The target was a SLATT domain-containing protein from Vibrio.

Target sequence: MKDLVESQRKSLRNQIWFTRKTRIRTAERLLSNQFHSNVILIWYSFLTFAISIYALEKSNFIGQDRDVIMTIATGAVFSLSLFLPQLELKTRYENVKKNYIALHSLYVESAFCATKDDIIKVQEQYSELLNAVENQTRLDLLYFLQFDAASDCSMKNDFFDTLSVYLYLAIRTSAITLAYTLPPWLIMYYV

Starting minibinder sequence: GPDFSPRQQRLFRKFKAARRRGGGDPREALEQFLADSDDDEDFSDEEIDQALQDAKFFYNLPR

Computed backbone of the complex, before any changes:
Amino acid sequence: MKDLVESQRKSLRNQIWFTRKTRIRTAERLLSNQFHSNVILIWYSFLTFAISIYALEKSNFIGQDRDVIMTIATGAVFSLSLFLPQLELKTRYENVKKNYIALHSLYVESAFCATKDDIIKVQEQYSELLNAVENQTRLDLLYFLQFDAASDCSMKNDFFDTLSVYLYLAIRTSAITLAYTLPPWLIMYYV
Amino acid sequence: GPDFSPRQQRLFRKFKAARRRGGGDPREALEQFLADSDDDEDFSDEEIDQALQDAKFFYNLPR
Repeated sequence: MKDLVESQRKSLRNQIWFTRKTRIRTAERLLSNQFHSNVILIWYSFLTFAISIYALEKSNFIGQDRDVIMTIATGAVFSLSLFLPQLELKTRYENVKKNYIALHSLYVESAFCATKDDIIKVQEQYSELLNAVENQTRLDLLYFLQFDAASDCSMKNDFFDTLSVYLYLAIRTSAITLAYTLPPWLIMYYV
Repeated sequence: GPDFSPRQQRLFRKFKAARRRGGGDPREALEQFLADSDDDEDFSDEEIDQALQDAKFFYNLPR
């Protein structure tokens, strides 16, 4: 009986620990996405403004479709400015952060579980916290295990897990880099 | 933080491999993978049950 209670307490504490650590990574991802999306919007707004100034001086810039192309570019930037707030990245970040702080408090509290009733109460609170915010992704967990766990945890990524993390990072880094650099490259092509 | 025995870690790797092969029910997929495996390592029903419960945090499943 005591061995069963101790085993269940350890399993619950492991679940809380992993969920907390993974949700820290989820919050970091949301904050990073908020930062890059805001900077990209400012960058595109600046580029659109700069092109408009250049077009005033260069009457043959882009050619006969200039007004159409410039209007489409301005409309796209405006549409982006309306879309990004709908993602609610800052609000989601703050909610996930409050959640993983609460998971830490629950983890500390769970150290004092002595009876089956104590475990049931902590498990009910854990379920409430699991459901209170958006789910973390598997890649959030694999990222934590790959880069942030170090010697804190005996769980290690296998080859396929590591491949998934590096593929994700390669795609993400490439997409962000292209978002920053492709519009200036296209502008220079037409100049 | 969490400390898993080498035996638990091997069962987790087999569970991950079974999930990659596909299938519906996670327990049946793991049991079929273990039955198809050439190694002689036996896992008890209790060990399999514990691994399936622990695997929930690997896949971000709701409770």

Every structure and effect described here was computed, not measured.

## Candidate 1

The first candidate carried D3->N + F58->M. In the starting binder, loop residue D3 grazed target K10 and S154, while F58 in helix 3 packed against target L141 and M155. Introducing the pair was predicted to leave binding about the same, so the starting design remained the parent. N3 still brushed target S154, and M58 lay against target F18 and M155, suggesting that one hydrophobic side chain could stand in for another.

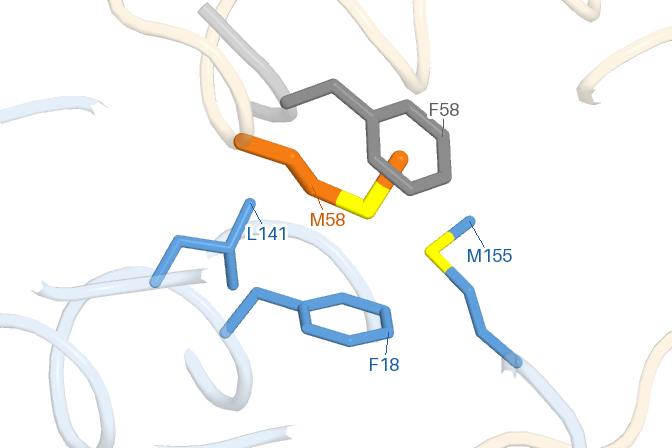
Binder F58->M is shown with target F18, L141 and M155, the old side chain in gray, the new one in orange and the target residues in blue. These views use one predicted model apiece and draw its polar contacts as dashes; the discussion ignores those that don't recur across predictions.

## Candidate 2

Next came P2->N + F57->Y. Binder P2, in the N-terminal loop, rested on target N14, W17 and F18 and shared a backbone hydrogen bond with target S154. F57 in helix 3 met target Q15 and F18. With these mutations on the binder, predicted binding went down, and the parent was kept. The candidate could not be placed reliably. Asparagine may have suited the aromatic patch less well than proline, although the tyrosine could also have contributed.

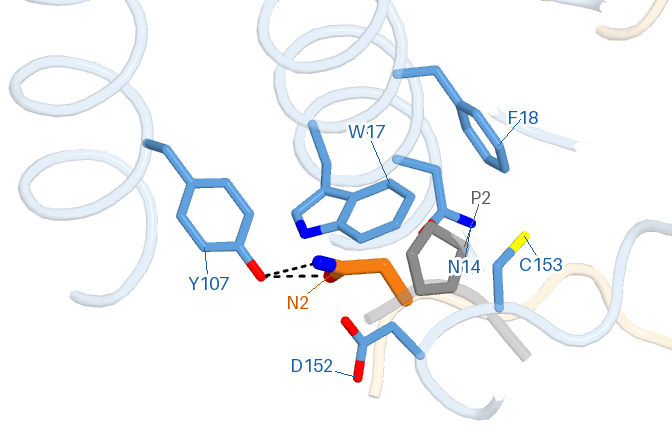
Binder P2->N is shown beside target N14, W17 and F18.

## Candidate 3

P2->F + R20->N + N60->W changed the same proline and two polar residues. Binder R20 in helix 1 formed salt bridges with target D158 and D161, touched target F160 and lay near the like-charged target R138. Loop residue N60 hydrogen-bonded to the backbone of target Q136. The substitutions reduced predicted affinity and were dropped. No dependable pose emerged, leaving the loss of arginine's charge as only one possible cause.

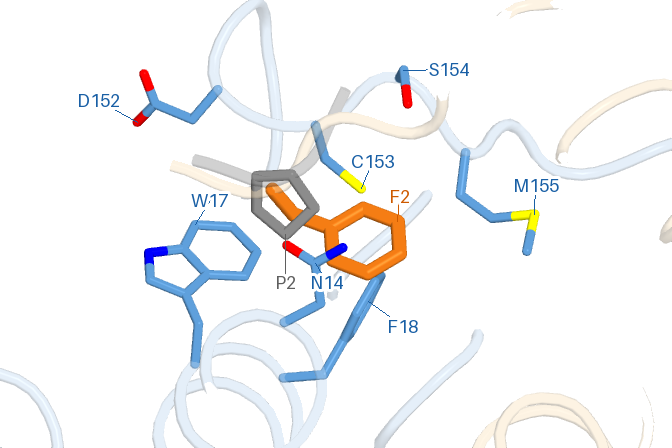
Binder P2->F is shown with target N14, W17, F18 and S154.

## Candidate 4

P2->N + Y59->Q again removed the proline from target W17 and F18, along with a helix 3 tyrosine that leaned on target R138. With this pair, the binder was predicted to rank below the parent, which was retained. Its placement was uncertain. All three candidates lacking P2 had fallen behind, hinting that its rigid ring mattered, though none changed it alone.

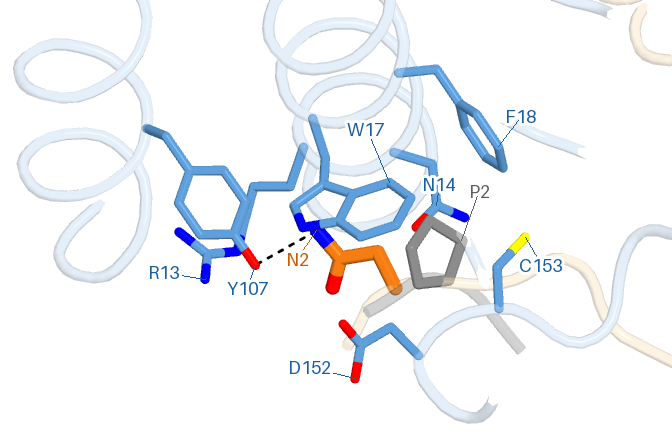
Binder P2->N is shown among target R13, N14, W17 and F18.

## Candidate 5

F4->L + R20->Q replaced the arginine paired with target D158 and D161 and a loop phenylalanine lying on target F18 and M155. The backbone of binder F4 also hydrogen-bonded to target S154. The computed effect on binding was a reduction, and the parent stood. Without a trustworthy pose, the loss of an aromatic ring and the loss of a charge were both plausible explanations.

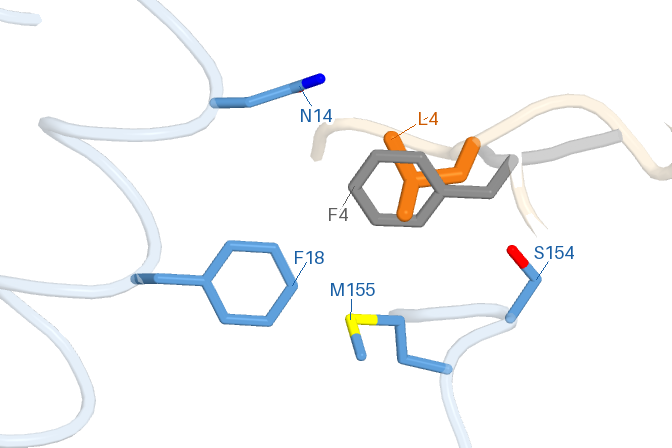
Binder F4->L is shown with target N14, F18, S154 and M155.

## Candidate 6

G1->Y + D3->Q altered the binder's N-terminal loop, where G1 skimmed target W17 and D152, and D3 skimmed target K10 and S154. Introducing these mutations was predicted to lower binding, so neither was kept. The complex was too uncertain to interpret, and the parent's faint contacts did not explain the result.

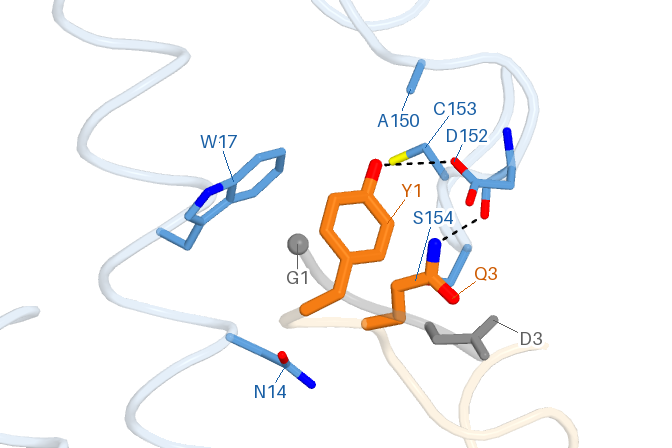
Binder G1->Y + D3->Q is shown near target W17, D152 and S154.

## Candidate 7

F12->M + Y59->H changed two aromatic residues of the binder: F12 in helix 1 touched target M155, and Y59 touched target R138. Modelled binding went down against the parent, which stayed in place. No reliable arrangement was found. The replacements may have offered less packing surface than the original rings.

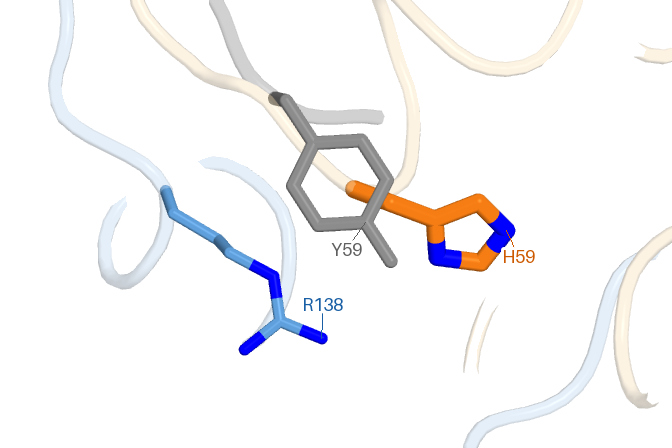
Binder Y59->H, laid onto the parent's pose, is shown beside target R138.

## Candidate 8

D3->N + F57->P + F58->M repeated the first candidate's mutations and added a proline late in helix 3, where F57 contacted target Q15 and F18. The substitutions enhanced predicted affinity, and this candidate became the parent.

P57 kept those partners, reached target T19 and made a backbone hydrogen bond to target Q136. M58 met target F18, L141 and M155, while N3 stayed peripheral. Binder F4 also gained contact with target N14, and binder K16 bonded to the backbone of target K156. Because the other two mutations had been neutral together, the comparison pointed to the proline, at least in their company. Its compact ring may have let the helix end settle closer to the target.

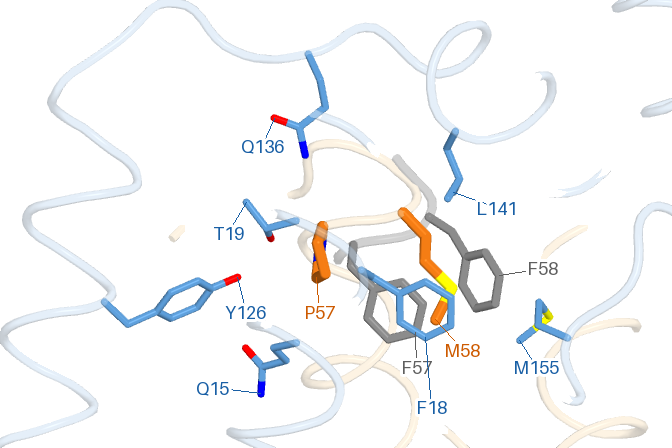
Binder F57->P + F58->M is shown with target Q15, F18, T19, Q136, L141 and M155.

## Candidate 9

Q9->L + Q50->F made two binder glutamines hydrophobic. Q9 in helix 1 had grazed target S154, and Q50 in helix 3 had hydrogen-bonded to target S11. With both mutations, the binder was predicted to rank above the parent and replaced it.

F50 spread across target S7, Q8 and S11, whereas L9 only brushed target S154 and M155. Binder Q53 gained a hydrogen bond to target S11. Binder K16 traded its bond to target K156 for a salt bridge with target D158, and took R20's place near target R138. The ring's broader contact with the target helix was a plausible source of the gain, but was not tested alone.

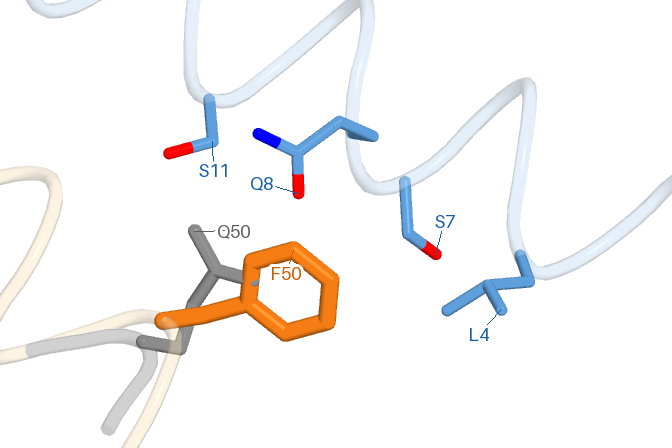
Binder Q50->F is shown with target L4, S7, Q8 and S11.

## Candidate 10

Q53->T + R63->S shortened two binder side chains. Q53 in helix 3 had hydrogen-bonded to target Q8 and S11, and the terminal R63 to target S127. Judged against the parent, the predicted effect on binding was a reduction, and the pair was discarded. T53 touched target Q15 instead, S63 found no lasting partner, and the salt bridge from binder K16 to target D158 disappeared. The shorter side chains probably could not reach the old hydrogen-bond partners.

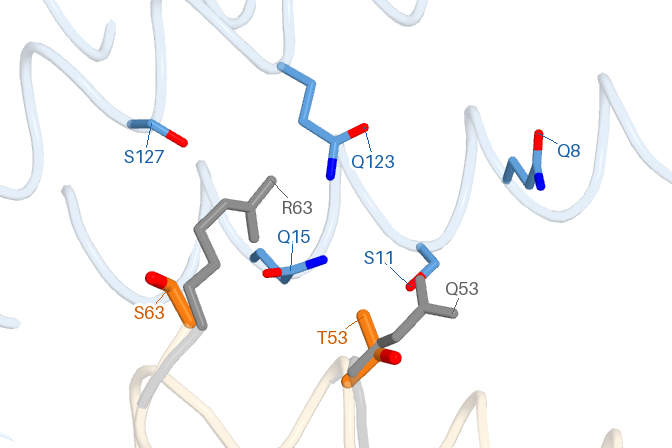
Binder Q53->T + R63->S is shown with target Q8, S11, Q15, Q123 and S127.

## Candidate 11

F4->Q + F50->A + K56->R followed. Binder F4 had covered target N14, F18 and M155, and F50 had covered target S7, Q8 and S11. K56 in helix 3 scarcely reached target Q15. Introducing the three was predicted to lower binding sharply, and the parent was kept. The candidate had no credible pose. Stripping aromatic rings from two separate patches seemed a likelier cause than the conservative change to arginine, although the effects were not separated.

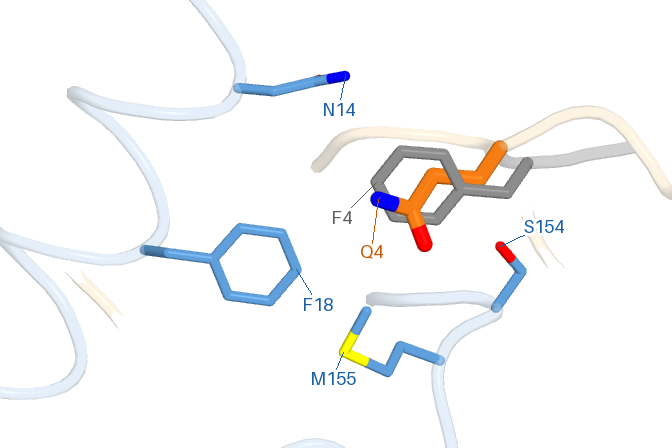
Binder F4->Q is shown with target N14, F18, S154 and M155.

## Candidate 12

A55->M + K56->S changed neighbors in binder helix 3. A55 had no stable target contact, and K56 only grazed target Q15. With this pair on the binder, predicted binding went up, giving a new parent.

M55 reached target M155, while S56 remained at the edge of target Q15. Elsewhere, binder P2 gained target C153, binder M58 gained target R138, and binder P57 lost target T19. Binder K16 shifted from target D158 back to the backbone of target K156. Methionine may have filled space that alanine left empty, though the serine could have shared in the gain.

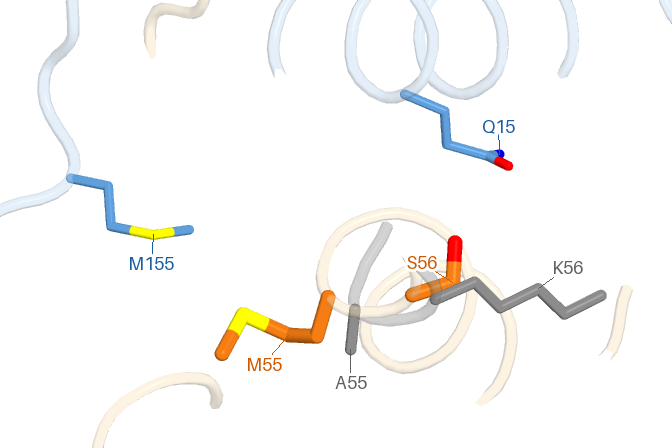
Binder A55->M + K56->S is shown with target Q15 and M155.

## Candidate 13

K16->T + S56->G replaced the serine near target Q15 and a helix 1 lysine that bonded to the backbone of target K156 and formed a salt bridge with target D161. The substitutions greatly reduced predicted affinity and were rejected. T16 only skimmed target R138, D158 and D161, G56 held no contact, and binder F4 lost its packing against target M155. Threonine lacked lysine's reach and charge, and glycine may have loosened helix 3, so either could have contributed.

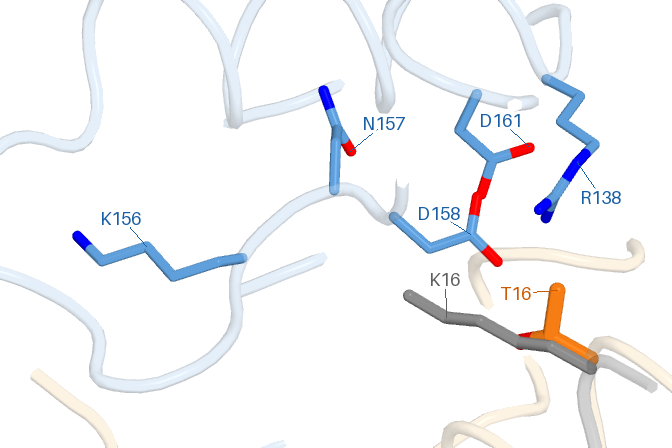
Binder K16->T is shown with target R138, K156, D158 and D161.

## Candidate 14

F12->Y + Q53->D altered the binder ring resting on target M155 and the glutamine hydrogen-bonded to target Q8. With these mutations, the binder was expected to rank below the parent, which was retained. Y12 still lay on target M155, but D53 lost the hydrogen bond and merely brushed target S11 and Q15. As with threonine earlier, position 53 may have become too short, although a cost from the tyrosine hydroxyl could not be excluded.

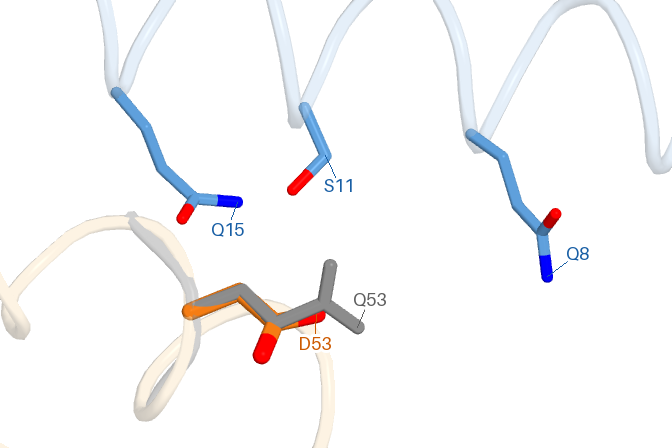
Binder Q53->D is shown with target Q8, S11 and Q15.

## Candidate 15

F4->S + P57->F removed the binder ring lying on target N14, F18 and M155, and restored phenylalanine where proline met target Q15 and F18. The computed effect on binding was a large reduction, and the parent stood. The candidate could not be positioned with confidence. The result agreed with both the earlier gain from P57 and the setbacks whenever F4 was replaced, without dividing the cost between them.

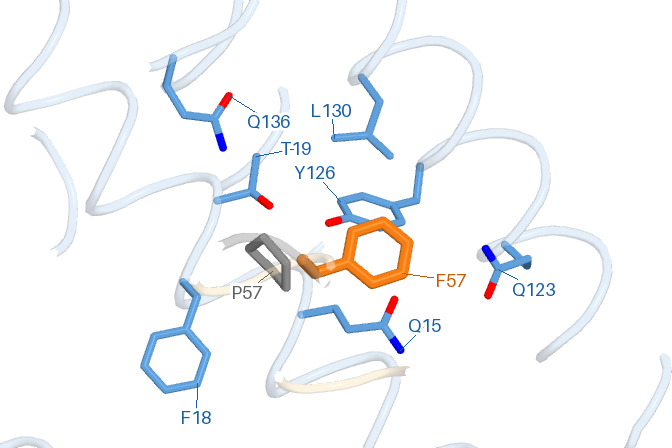
Binder P57->F, laid onto the parent's pose, is shown with target Q15, F18, T19 and Q136.

## Candidate 16

R19->M + R63->Q removed two positive charges from the binder. R19 in helix 1 had no persistent target contact, and R63 by now rested against target Y126. Introducing the pair was predicted to raise binding, and both were carried forward. M19 stayed off the interface, Q63 lightly touched target Q15 and Q123, and binder S56 gained a hydrogen bond to target Q15. That bond may have helped, but the mutated residues' own contacts did not explain the gain.

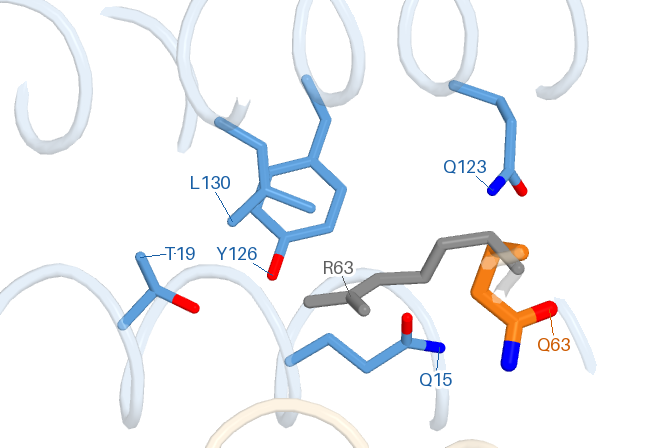
Binder R63->Q is shown with target Q15, Q123 and Y126.

## Candidate 17

K16->H + D54->K changed the binder lysine that engaged target K156 and D161, and a helix 3 aspartate that hydrogen-bonded to target S11 and N14. Predicted binding fell far below that of the parent, which was kept. No dependable pose was obtained. Histidine, shorter and mostly uncharged, was probably a poor partner for target D161, while lysine could not accept hydrogen bonds as aspartate did.

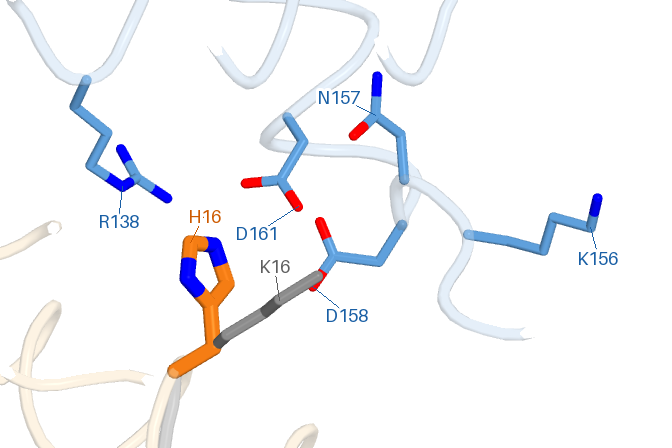
Binder K16->H, laid onto the parent's pose, is shown with target R138, K156, D158 and D161.

## The resulting design

Candidate 16 was the best design overall, with a confidently modelled interface and a predicted rank far above the start. It carried D3->N + Q9->L + R19->M + Q50->F + A55->M + K56->S + F57->P + F58->M + R63->Q.

Final sequence: GPNFSPRQLRLFRKFKAAMRRGGGDPREALEQFLADSDDDEDFSDEEIDFALQDMSPMYNLPQ

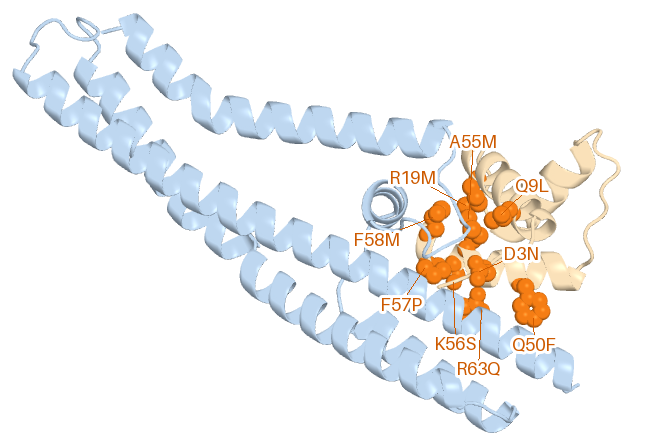
The final complex is shown with the target in pale blue, the binder in pale orange and the side chains that differ from the start as orange spheres.

The predictions favored a binder that surrounded target F18 and M155 with nonpolar side chains: proline at position 2, phenylalanine at 4 and 12, methionine at 55 and proline at 57. Of these, P57 had the most direct support, since the others were only changed in combinations that did not isolate them. Around this center, binder F50 covered the target's N-terminal helix, M58 lay against target R138, L141 and L142, and Y59 rested on target R138.

The favored polar contacts appeared to depend on reach and charge. Long, positive side chains at binder positions 16 and 20 matched the acidic patch of target D158 and D161. Binder Q53, D54 and S56 supplied hydrogen bonds along target Q8, S11, N14 and Q15, and binder N60 bonded to the backbone of target Q136.

The predictions disfavored candidates that replaced binder P2, F4, F12 or Y59, removed the positive charge at 16 or 20, shortened Q53, reversed the charge at 54 or put glycine at 56. They favored keeping those anchors while adding hydrophobic contact beside them.